A histidine in a loop near the C-terminus marked the site where an antibody Fv was modelled against its target, a WG repeat-containing protein from Fluviicola sp. All structures and binding changes described here came from computation, and none was measured at the bench.

Target sequence: MNFKQLLIGVLLFSSVSYGQTGYKKVYKSGEYQPNWSLVKTIAGTYGFIDKSGKEVVHPIYAKIWKFGEYHENIALVKSITDTYGFIDKTGKEVVHPIYTLEEIKQRFRTLYQP

Starting Fv: VH: EVQLQESGAELMKPGASVKISCKATGYNITKGIMEWIKQRPGHSLEWIGEIIPLIGYIYYNEKVKGKVTFTADASSNTAYMQLSSLTSEDSAVYYCARTHGGIDYWGQGTTLTVSS VL: DIELTQSPATLSVTPGDSVSLSCRASQSIDDRLHWYQQKSHESPRLLIKYANILESGIPSRFSGSGSGTDFTLSINSVETEDFGVYFCQQSDSYPYTFGGGTKLDIK

The predicted pose of the binder on its target:
């Protein structure tokens, strides 16, 4: 699912059937990146906002790992369909989360080319 | 091998309701996103909406709001779309489909004919 | 709603020709553009996801390119099994939308 649309819908939508409005939790700034706060939606998905409250990573992920586990500039992310990809420090999906973890491990160097 | 098996063709009168089923095999629908898509003869594909059964999330295209209802039953691994207050504009083939980076598996389509 | 404009509407070719099909979005959709093939009386089949990622099991004569608003599906050396209608679809913004299709016909 593309949560870009969900987030636009949440901001405008307050009317979507499951009340996907606002965040269930906003975490302390700086635990992943300077000036980013991890956020958790009511649906249980994760993303990041900056200090102005702008979403720098749309909260569409079932899990987000720390930066630097595979390469200093990327963090592993897991989709709600149990597939994996990477985001960079600007919040861009540098590897779309469409791969199994085994595919990530076997193909990392071809999937991520800085 | 992922397969989506839809219920059979329907011939309906205006004003009636119909419920189309979509049984998944080869994956658990609570680990996926199900799309519903309409195609009238000679027309392009029209996205109706999606359901994420695990979290109960549903989004309807505004063009069909009030017309359709999505449900899912995890125990039978089956998704459903109900269409209400049928008119001739609802005559189409309806697909259920799974999204994983793109819409990678499609049901065979259910032909709905609404005739006076 | 994001409008996807496909061109040409119909393309008549001889097997062995190489072709390019265009899809243009009414606003930037980054790389969130997918291509499908639909043969007569069949369900659509995913060919390309995220503009340029070939779906598993799809012949390598198919390729996709573009980002932002302009996208291209290319078929090198069209085979008789490739005739049908091709649709682009965006997943950047709700509602998801499809293009009007390009019909690939035998000349």
């Amino acid at each position: 699912m593309n949560f870009k649309q969900l987030l636009i819908g949440v901001l405008l939508f307050s009317s979507v059937s499951y009340g996907q409005t606002g965040y269930k939790k906003v975490y302390k700034s700086g635990e992943y990146q300077p000036n980013w706060s991890l956020v958790k939606t009511i649906a249980g998905t994760y993303g990041f906002i900056d200090k102005s409250g702008k979403e720098v990573v749309h909260p569409i992920y079932a899990k987000i790992w720390k930066f630097g586990e595979y390469h200093e500039n990327i963090a592993l992310v897991k989709s709600i369909t149990d597939t994996y990809g990477f985001i960079d420090k600007t919040g861009k999906e540098v590897v779309h989360p469409i791969y199994t973890l085994e595919e990530i491990k076997q193909r990392f160097r071809t999937l991520y080319q800085p | 091998e992922v397969q989506l098996q839809e219920s059979g063709a329907e011939l309906m009168k205006p004003g009636a309701s119909v419920k189309i089923s979509c049984k998944a095999t080869g994956y658990n629908i609570t680990k996926g996103i199900m799309e519903w898509i309409k195609q009238r003869p000679g027309h392009s594909l029209e996205w109706i909406g999606e359901i994420i059964p695990l979290i109960g999330y549903i989004y309807y295209n505004e063009k069909v709001k009030g017309k359709v209802t999505f449900t899912a039953d995890a125990s039978s691994n089956t998704a459903y779309m109900q269409l209400s207050s049928l008119t001739s504009e609802d005559s189409a083939v309806y697909y259920c489909a799974r999204t994983h980076g793109g819409i990678d598996y499609w049901g065979q389509g259910t032909t709905l004919t609404v005739s006076s | 709603d994001i409008e996807l404009t496909q061109s040409p509407a119909t393309l008549s070719v001889t097997p062995g020709d190489s072709v390019s099909l265009s899809c243009r979005a009414s606003q930037s959709i980054d790389d969130r553009l997918h291509w499908y093939q639909q043969k007569s009386h069949e369900s659509p089949r995913l060919l390309i996801k995220y503009a340029n990622i070939l779906e598993s099991g799809i012949p390598s004569r198919f390729s996709g390119s573009g980002s932002g608003t302009d996208f291209t599906l290319s078929i090198n050396s069209v085979e008789t099994e490739d005739f049908g209608v091709y649709f682009c679809q965006q997943s950047d913004s709700y509602p998801y939308t499809f293009g009007g299709g390009t019909k690939l016909d035998i000349k």

Binder residues are labelled HC (heavy chain) or LC (light chain) and numbered sequentially along each chain; unlabelled residues are the target's. Initially, LC Asp31 and LC Tyr50 met that histidine, His96, while LC CDR3 lay along the target's N-terminus. Each mutant was compared with the parent, the best design up to that point.

The first mutant combined HC I33W, G56S, Y57F and G101P. HC Ile33 had contacted Met1, Ile80 and Thr81, HC Tyr57 had rested against Leu6, HC Gly101 had grazed Ile98, and HC Gly56 had no steady partner. The set was a predicted loss for binding. No reliable pose emerged, and no single mutation could be blamed.

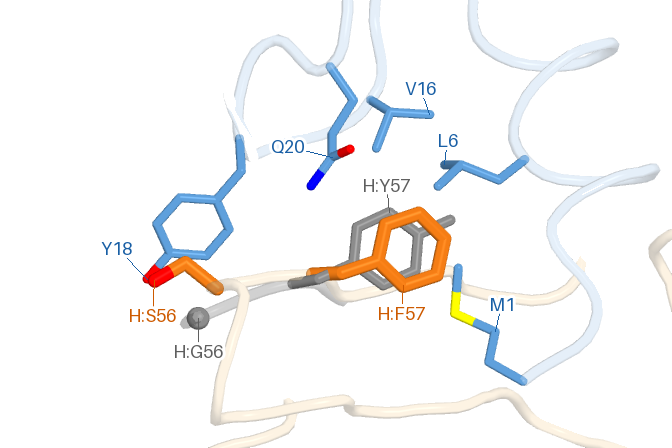
HC Y57F and G56S are overlaid on the parent's pose near Met1, Leu6 and Tyr18, with old side chains gray, new ones orange and target residues blue. Only one of the repeated predictions is pictured each time, with dashes for its possible hydrogen bonds; only those that persist from model to model count as bonds in the text.

LC Y96Q replaced a CDR3 tyrosine that hydrogen-bonded to the backbone of Asn2. When it was introduced into the parent, predicted binding declined. The mutant could not be placed with confidence; perhaps the shorter, more flexible glutamine could not hold that bond.

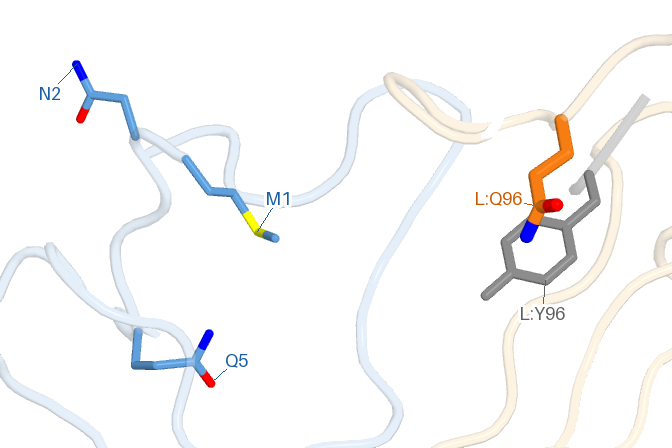
LC Y96Q is shown with Met1, Asn2 and Gln5.

LC Y50N changed the CDR2 tyrosine lying against His96. Engineered into the parent, it loosened modelled binding. The pose became uncertain, plausibly because asparagine offered the histidine much less surface than an aromatic ring.

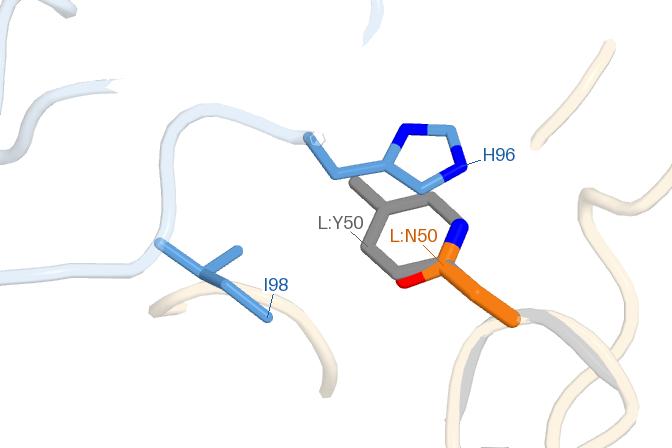
LC Y50N is overlaid on the parent's pose beside His96 and Ile98.

HC E50I exchanged a CDR2 glutamate that touched Met1. Predicted binding by this mutant far surpassed that of the parent, and it became the new parent. The isoleucine had no steady target contact. HC Ile55 gained Leu6, while HC Lys31 lost its salt bridge to Asp82 and HC Ile33 lost Ile80. These contacts did not readily explain the gain.

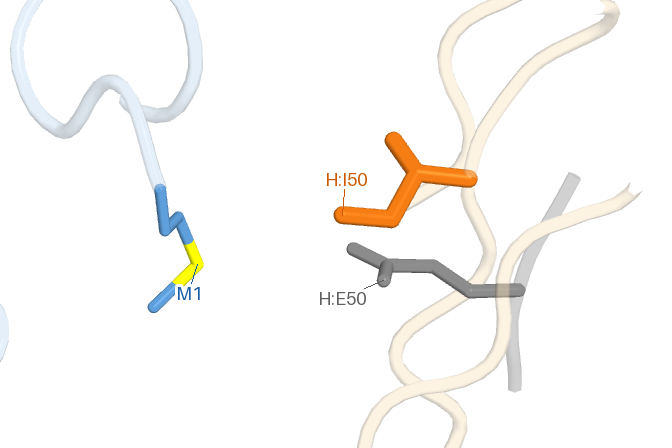
HC E50I is shown with Met1.

HC I33T altered a CDR1 residue then touching Met1 and Thr81. Once it was introduced, the computed interaction weakened sharply. Threonine kept only Met1, HC Ile55 lost Leu6, and LC Arg32 came near the like-charged Lys4. The larger, nonpolar isoleucine had probably helped seat this pose.

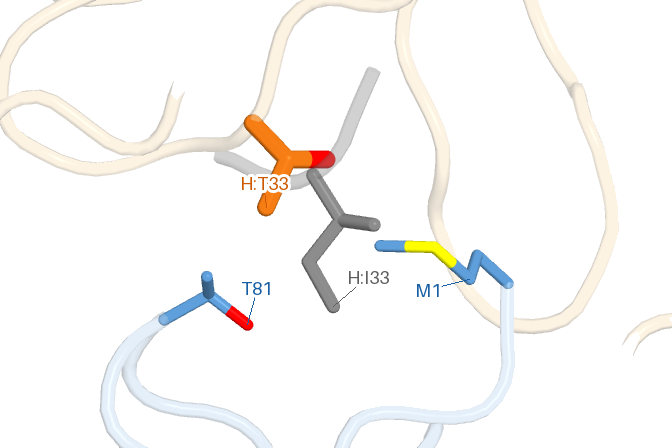
HC I33T is shown with Met1 and Thr81.

HC G56H and Y57D came with LC D31T and S93T. HC Tyr57 had hydrogen-bonded to the Gln5 backbone and contacted Leu6 and Val10, and LC Asp31 had hydrogen-bonded to His96. LC Ser93 had only brushed Asn2 and Gln5, and HC Gly56 had no steady contact. Taken together, the mutations appeared to strongly disfavor predicted binding. No dependable pose remained, possibly because both hydrogen-bonding side chains were replaced at once.

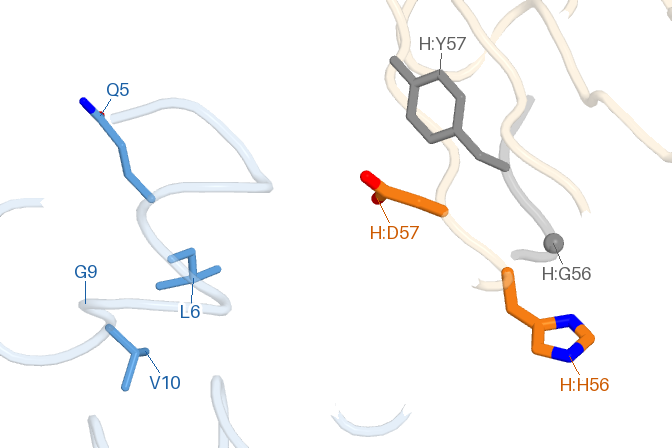
HC Y57D and G56H are shown with Gln5, Leu6 and Val10.

HC Y57S changed that same tyrosine alone, in its place against Gln5, Leu6 and Val10. It was a large predicted loss for binding. The complex had no well-defined arrangement, and serine was probably too short to reach the target from here.

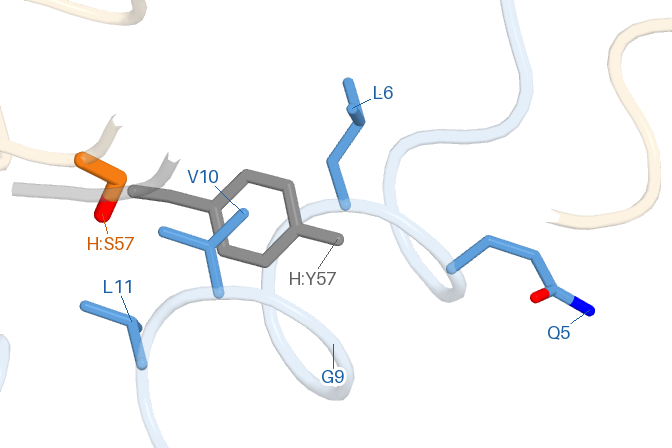
HC Y57S is shown with Gln5, Leu6, Val10 and Leu11.

HC Y57R put a long, basic side chain in place of the same ring. When it was introduced, predicted binding improved, and the mutation was carried forward. The pose shifted, with HC Arg57 forming a salt bridge to Glu55 and leaning on Pro59. HC Leu54 gained Ala43, HC Ile55 traded Leu6 for Thr45, and HC Lys31 recovered Asp82, while HC Ile33 left Met1 and Thr81. Arginine's reach and charge apparently favored a position away from the N-terminus.

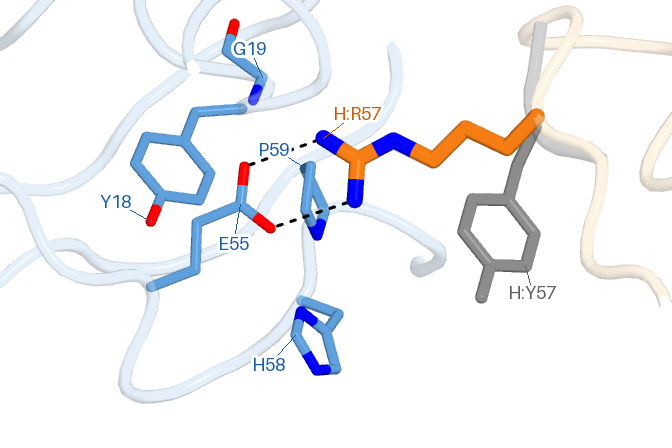
HC Y57R is shown near Glu55, His58 and Pro59, with the old binder laid onto the new pose.

HC I103F enlarged a CDR3 residue with no steady target contact. Engineered into the parent, it greatly loosened modelled binding. Phenylalanine found no partner either, but the pose moved and HC Ile55 lost Thr45. The effect was presumably indirect, perhaps through the shape of the loop.

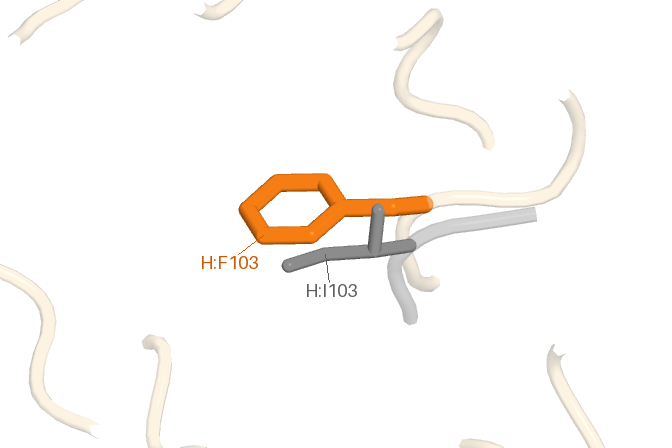
HC I103F is shown, with no target residue close enough to draw.

HC R57K kept the charge of the residue contacting Glu55 and Pro59. Predicted binding by this mutant trailed far behind the parent's. In a shifted pose, the lysine merely skimmed Tyr18. HC Leu54 lost Ala43, HC Ile55 lost Thr45, and a salt bridge from LC Asp30 to Lys92 disappeared. Charge alone was evidently insufficient, suggesting a need for arginine's longer reach and flat guanidinium group.

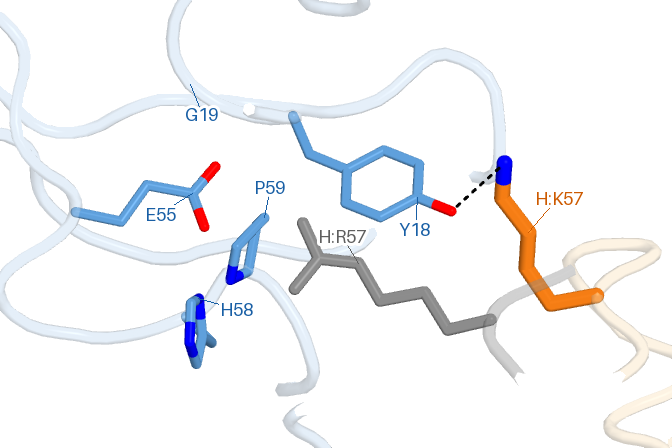
HC R57K is shown with Tyr18, Glu55 and Pro59.

LC Y50N was tried again in the current parent, where the tyrosine covered both His96 and Ile98. Once it was introduced, the computed interaction weakened greatly. Again no trustworthy pose was found, supporting the inference that this patch needed a broad side chain.

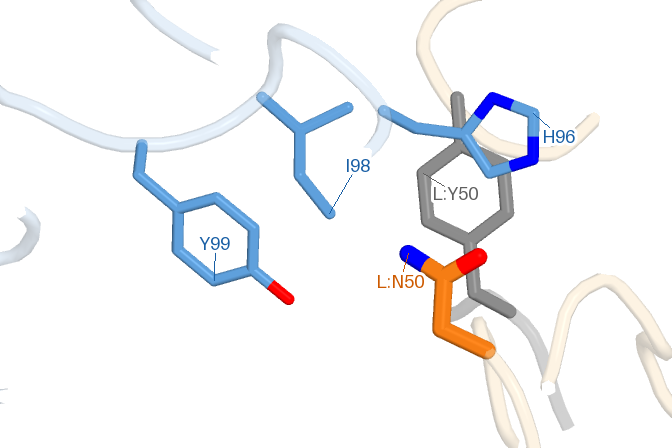
LC Y50N is shown with His96, Ile98 and Tyr99.

HC L54Q and H100Q were combined with LC K49L and Y50N. HC Leu54 had touched Ala43 and Ile80, and HC His100 had hydrogen-bonded to Thr81 and Thr83 while contacting Ile98. LC Lys49 had also met Ile98, and LC Tyr50 both Ile98 and His96. As a group, they appeared to heavily disfavor predicted binding. The pose was unresolved. LC Y50N alone had done similar damage, so the others could not be judged.

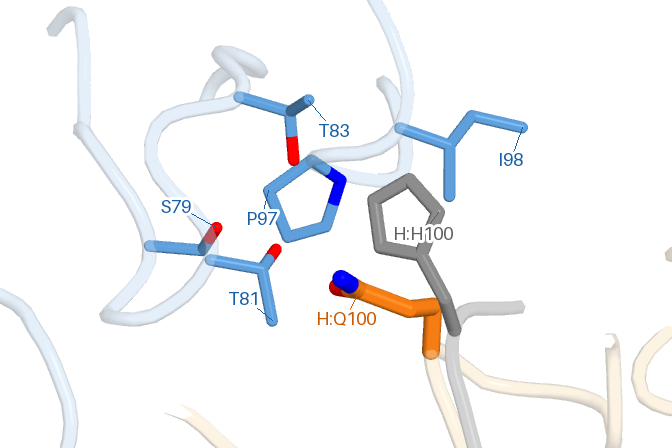
HC H100Q is overlaid on the parent's pose near Thr81, Thr83 and Ile98.

HC N28T, I50E and T99A came with LC D92N, all at positions then lacking steady target contact. The set was a predicted gain for binding and became the parent. None of the new residues held a steady contact either, but the pose shifted, LC Arg32 formed a salt bridge with Glu93, and HC His100 left Ile98. The new bridge may have helped, though no mutation could be credited individually. Restoring HC Glu50 showed that the improved design no longer required the earlier isoleucine.

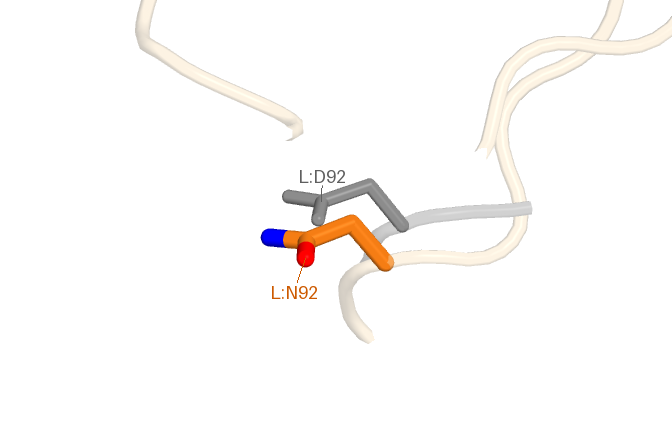
LC D92N is shown, with no target residue close enough to draw.

HC L54F enlarged the CDR2 leucine lying against Ala43 and Ile80. When it was introduced, predicted binding declined steeply. The ring reached Thr45, Ile60 and Ile80 in a shifted pose, but HC Ile55 lost Thr45 and HC Lys31 lost its bridge to Asp82. The extra bulk probably displaced neighboring contacts.

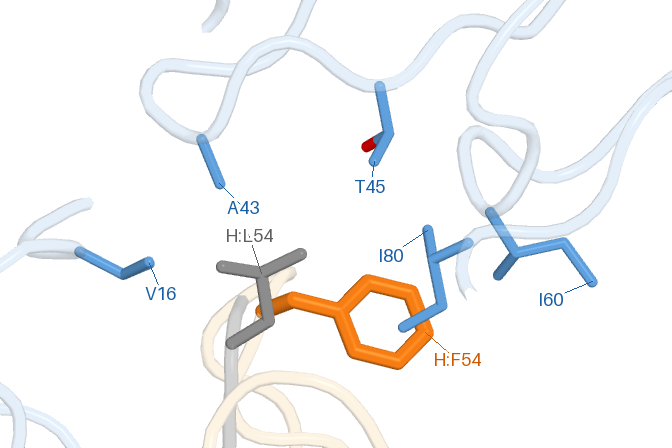
HC L54F is shown near Ala43, Thr45, Ile60 and Ile80, with the old binder laid onto the new pose.

HC L54F was next joined by HC G56R, HC G101D and LC R32L. Besides the leucine's contacts with Ala43 and Ile80, the parent had HC Gly56 grazing Tyr18, HC Gly101 grazing Ile98 and LC Arg32 paired with Glu93. Engineered together, the mutations greatly loosened modelled binding. No credible pose was obtained. HC L54F was already harmful alone, and removing the arginine's charge may have added to the cost.

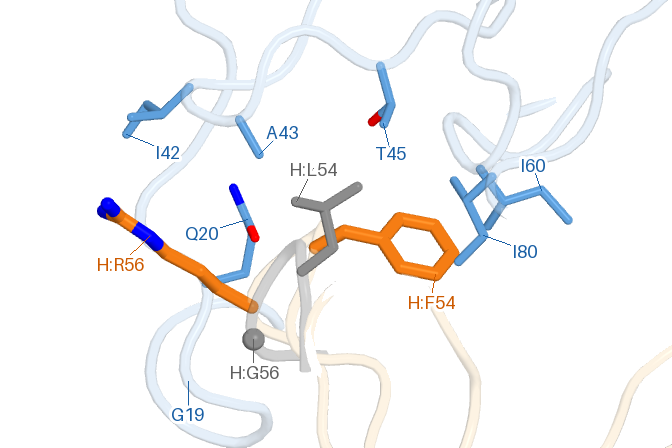
HC L54F and G56R are overlaid on the parent's pose near Ala43, Thr45, Ile60 and Ile80.

HC K31R, G32P and G101S were paired with LC K49R. HC Lys31 had bridged to Asp82 and made a backbone hydrogen bond with Thr81, and HC Gly32 had brushed Ile80 and Thr81. LC Lys49 had contacted Ile98, as had HC Gly101 faintly. Predicted binding by this mutant fell far short of the parent's. Its placement was uncertain. Both basic positions kept their charge, so proline's backbone restriction was one plausible, unisolated cause.

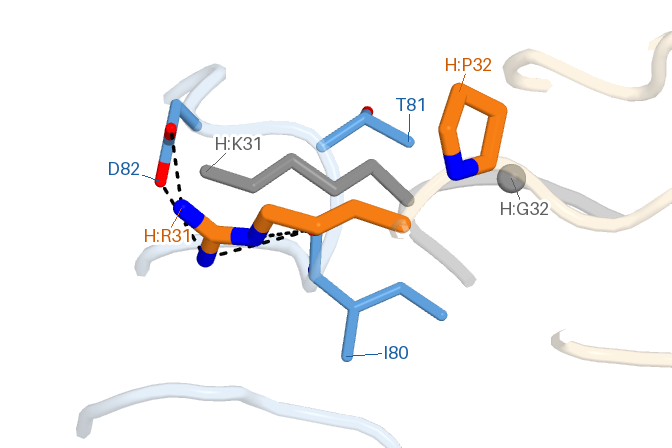
HC K31R and G32P are shown with Ile80, Thr81 and Asp82.

Another mutant carried HC G32P, I55K, R57Y and G101A. HC Ile55 had touched Thr45 and HC Arg57 had held Glu55 and Pro59, while the glycines lay lightly against Ile80, Thr81 and Ile98. Once these mutations were introduced, the computed interaction weakened severely. No convincing pose survived. Tyrosine could not supply the bridge to Glu55, but the other changes may also have mattered.

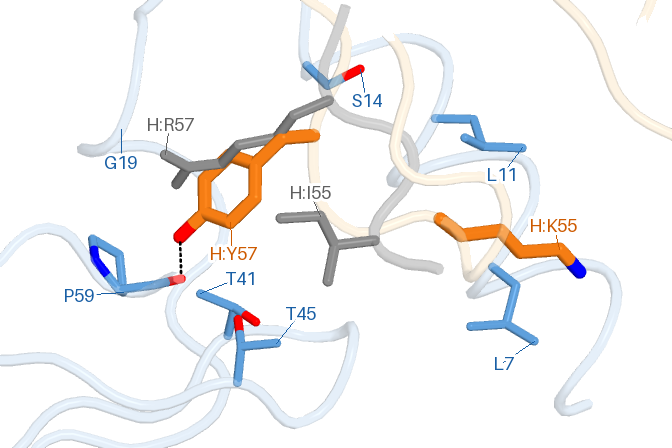
HC R57Y and I55K are shown with Thr41, Thr45 and Pro59.

The best design overall differed from the start by HC N28T, Y57R and T99A and LC D92N. Its predicted binding was far better, although the modelled interface was only moderately confident.

Final Fv: VH: EVQLQESGAELMKPGASVKISCKATGYTITKGIMEWIKQRPGHSLEWIGEIIPLIGRIYYNEKVKGKVTFTADASSNTAYMQLSSLTSEDSAVYYCARAHGGIDYWGQGTTLTVSS VL: DIELTQSPATLSVTPGDSVSLSCRASQSIDDRLHWYQQKSHESPRLLIKYANILESGIPSRFSGSGSGTDFTLSINSVETEDFGVYFCQQSNSYPYTFGGGTKLDIK

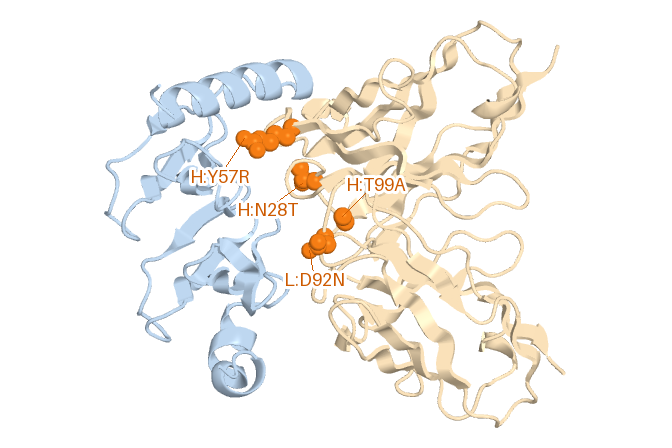
The final complex is shown with the target pale blue, the binder pale orange and side chains differing from the start as orange spheres.

For this target, the predictions favored arginine at HC 57, reaching Glu55 and Pro59, and tyrosine at LC 50, covering His96 and Ile98. They favored leucine over phenylalanine at HC 54, against Ala43 and Ile80. Other contacts in the best model were not tested singly. These included salt bridges from HC Lys31 to Asp82, LC Asp30 to Lys92 and LC Arg32 to Glu93, and hydrogen bonds from HC His100 to Thr83 and LC Asp31 to His96. HC Ile55 met Thr45, HC Tyr59 met Tyr18, and LC Lys49 and LC Ile53 flanked Ile98.

The predictions thus favored complementary charges around snug nonpolar contacts. They argued against serine or lysine at HC 57, asparagine at LC 50, and phenylalanine at HC 54 or HC 103. Every mutant replacing HC Gly32, Gly56 or Gly101 also fared worse, though always alongside other mutations, making those glycines a weaker caution.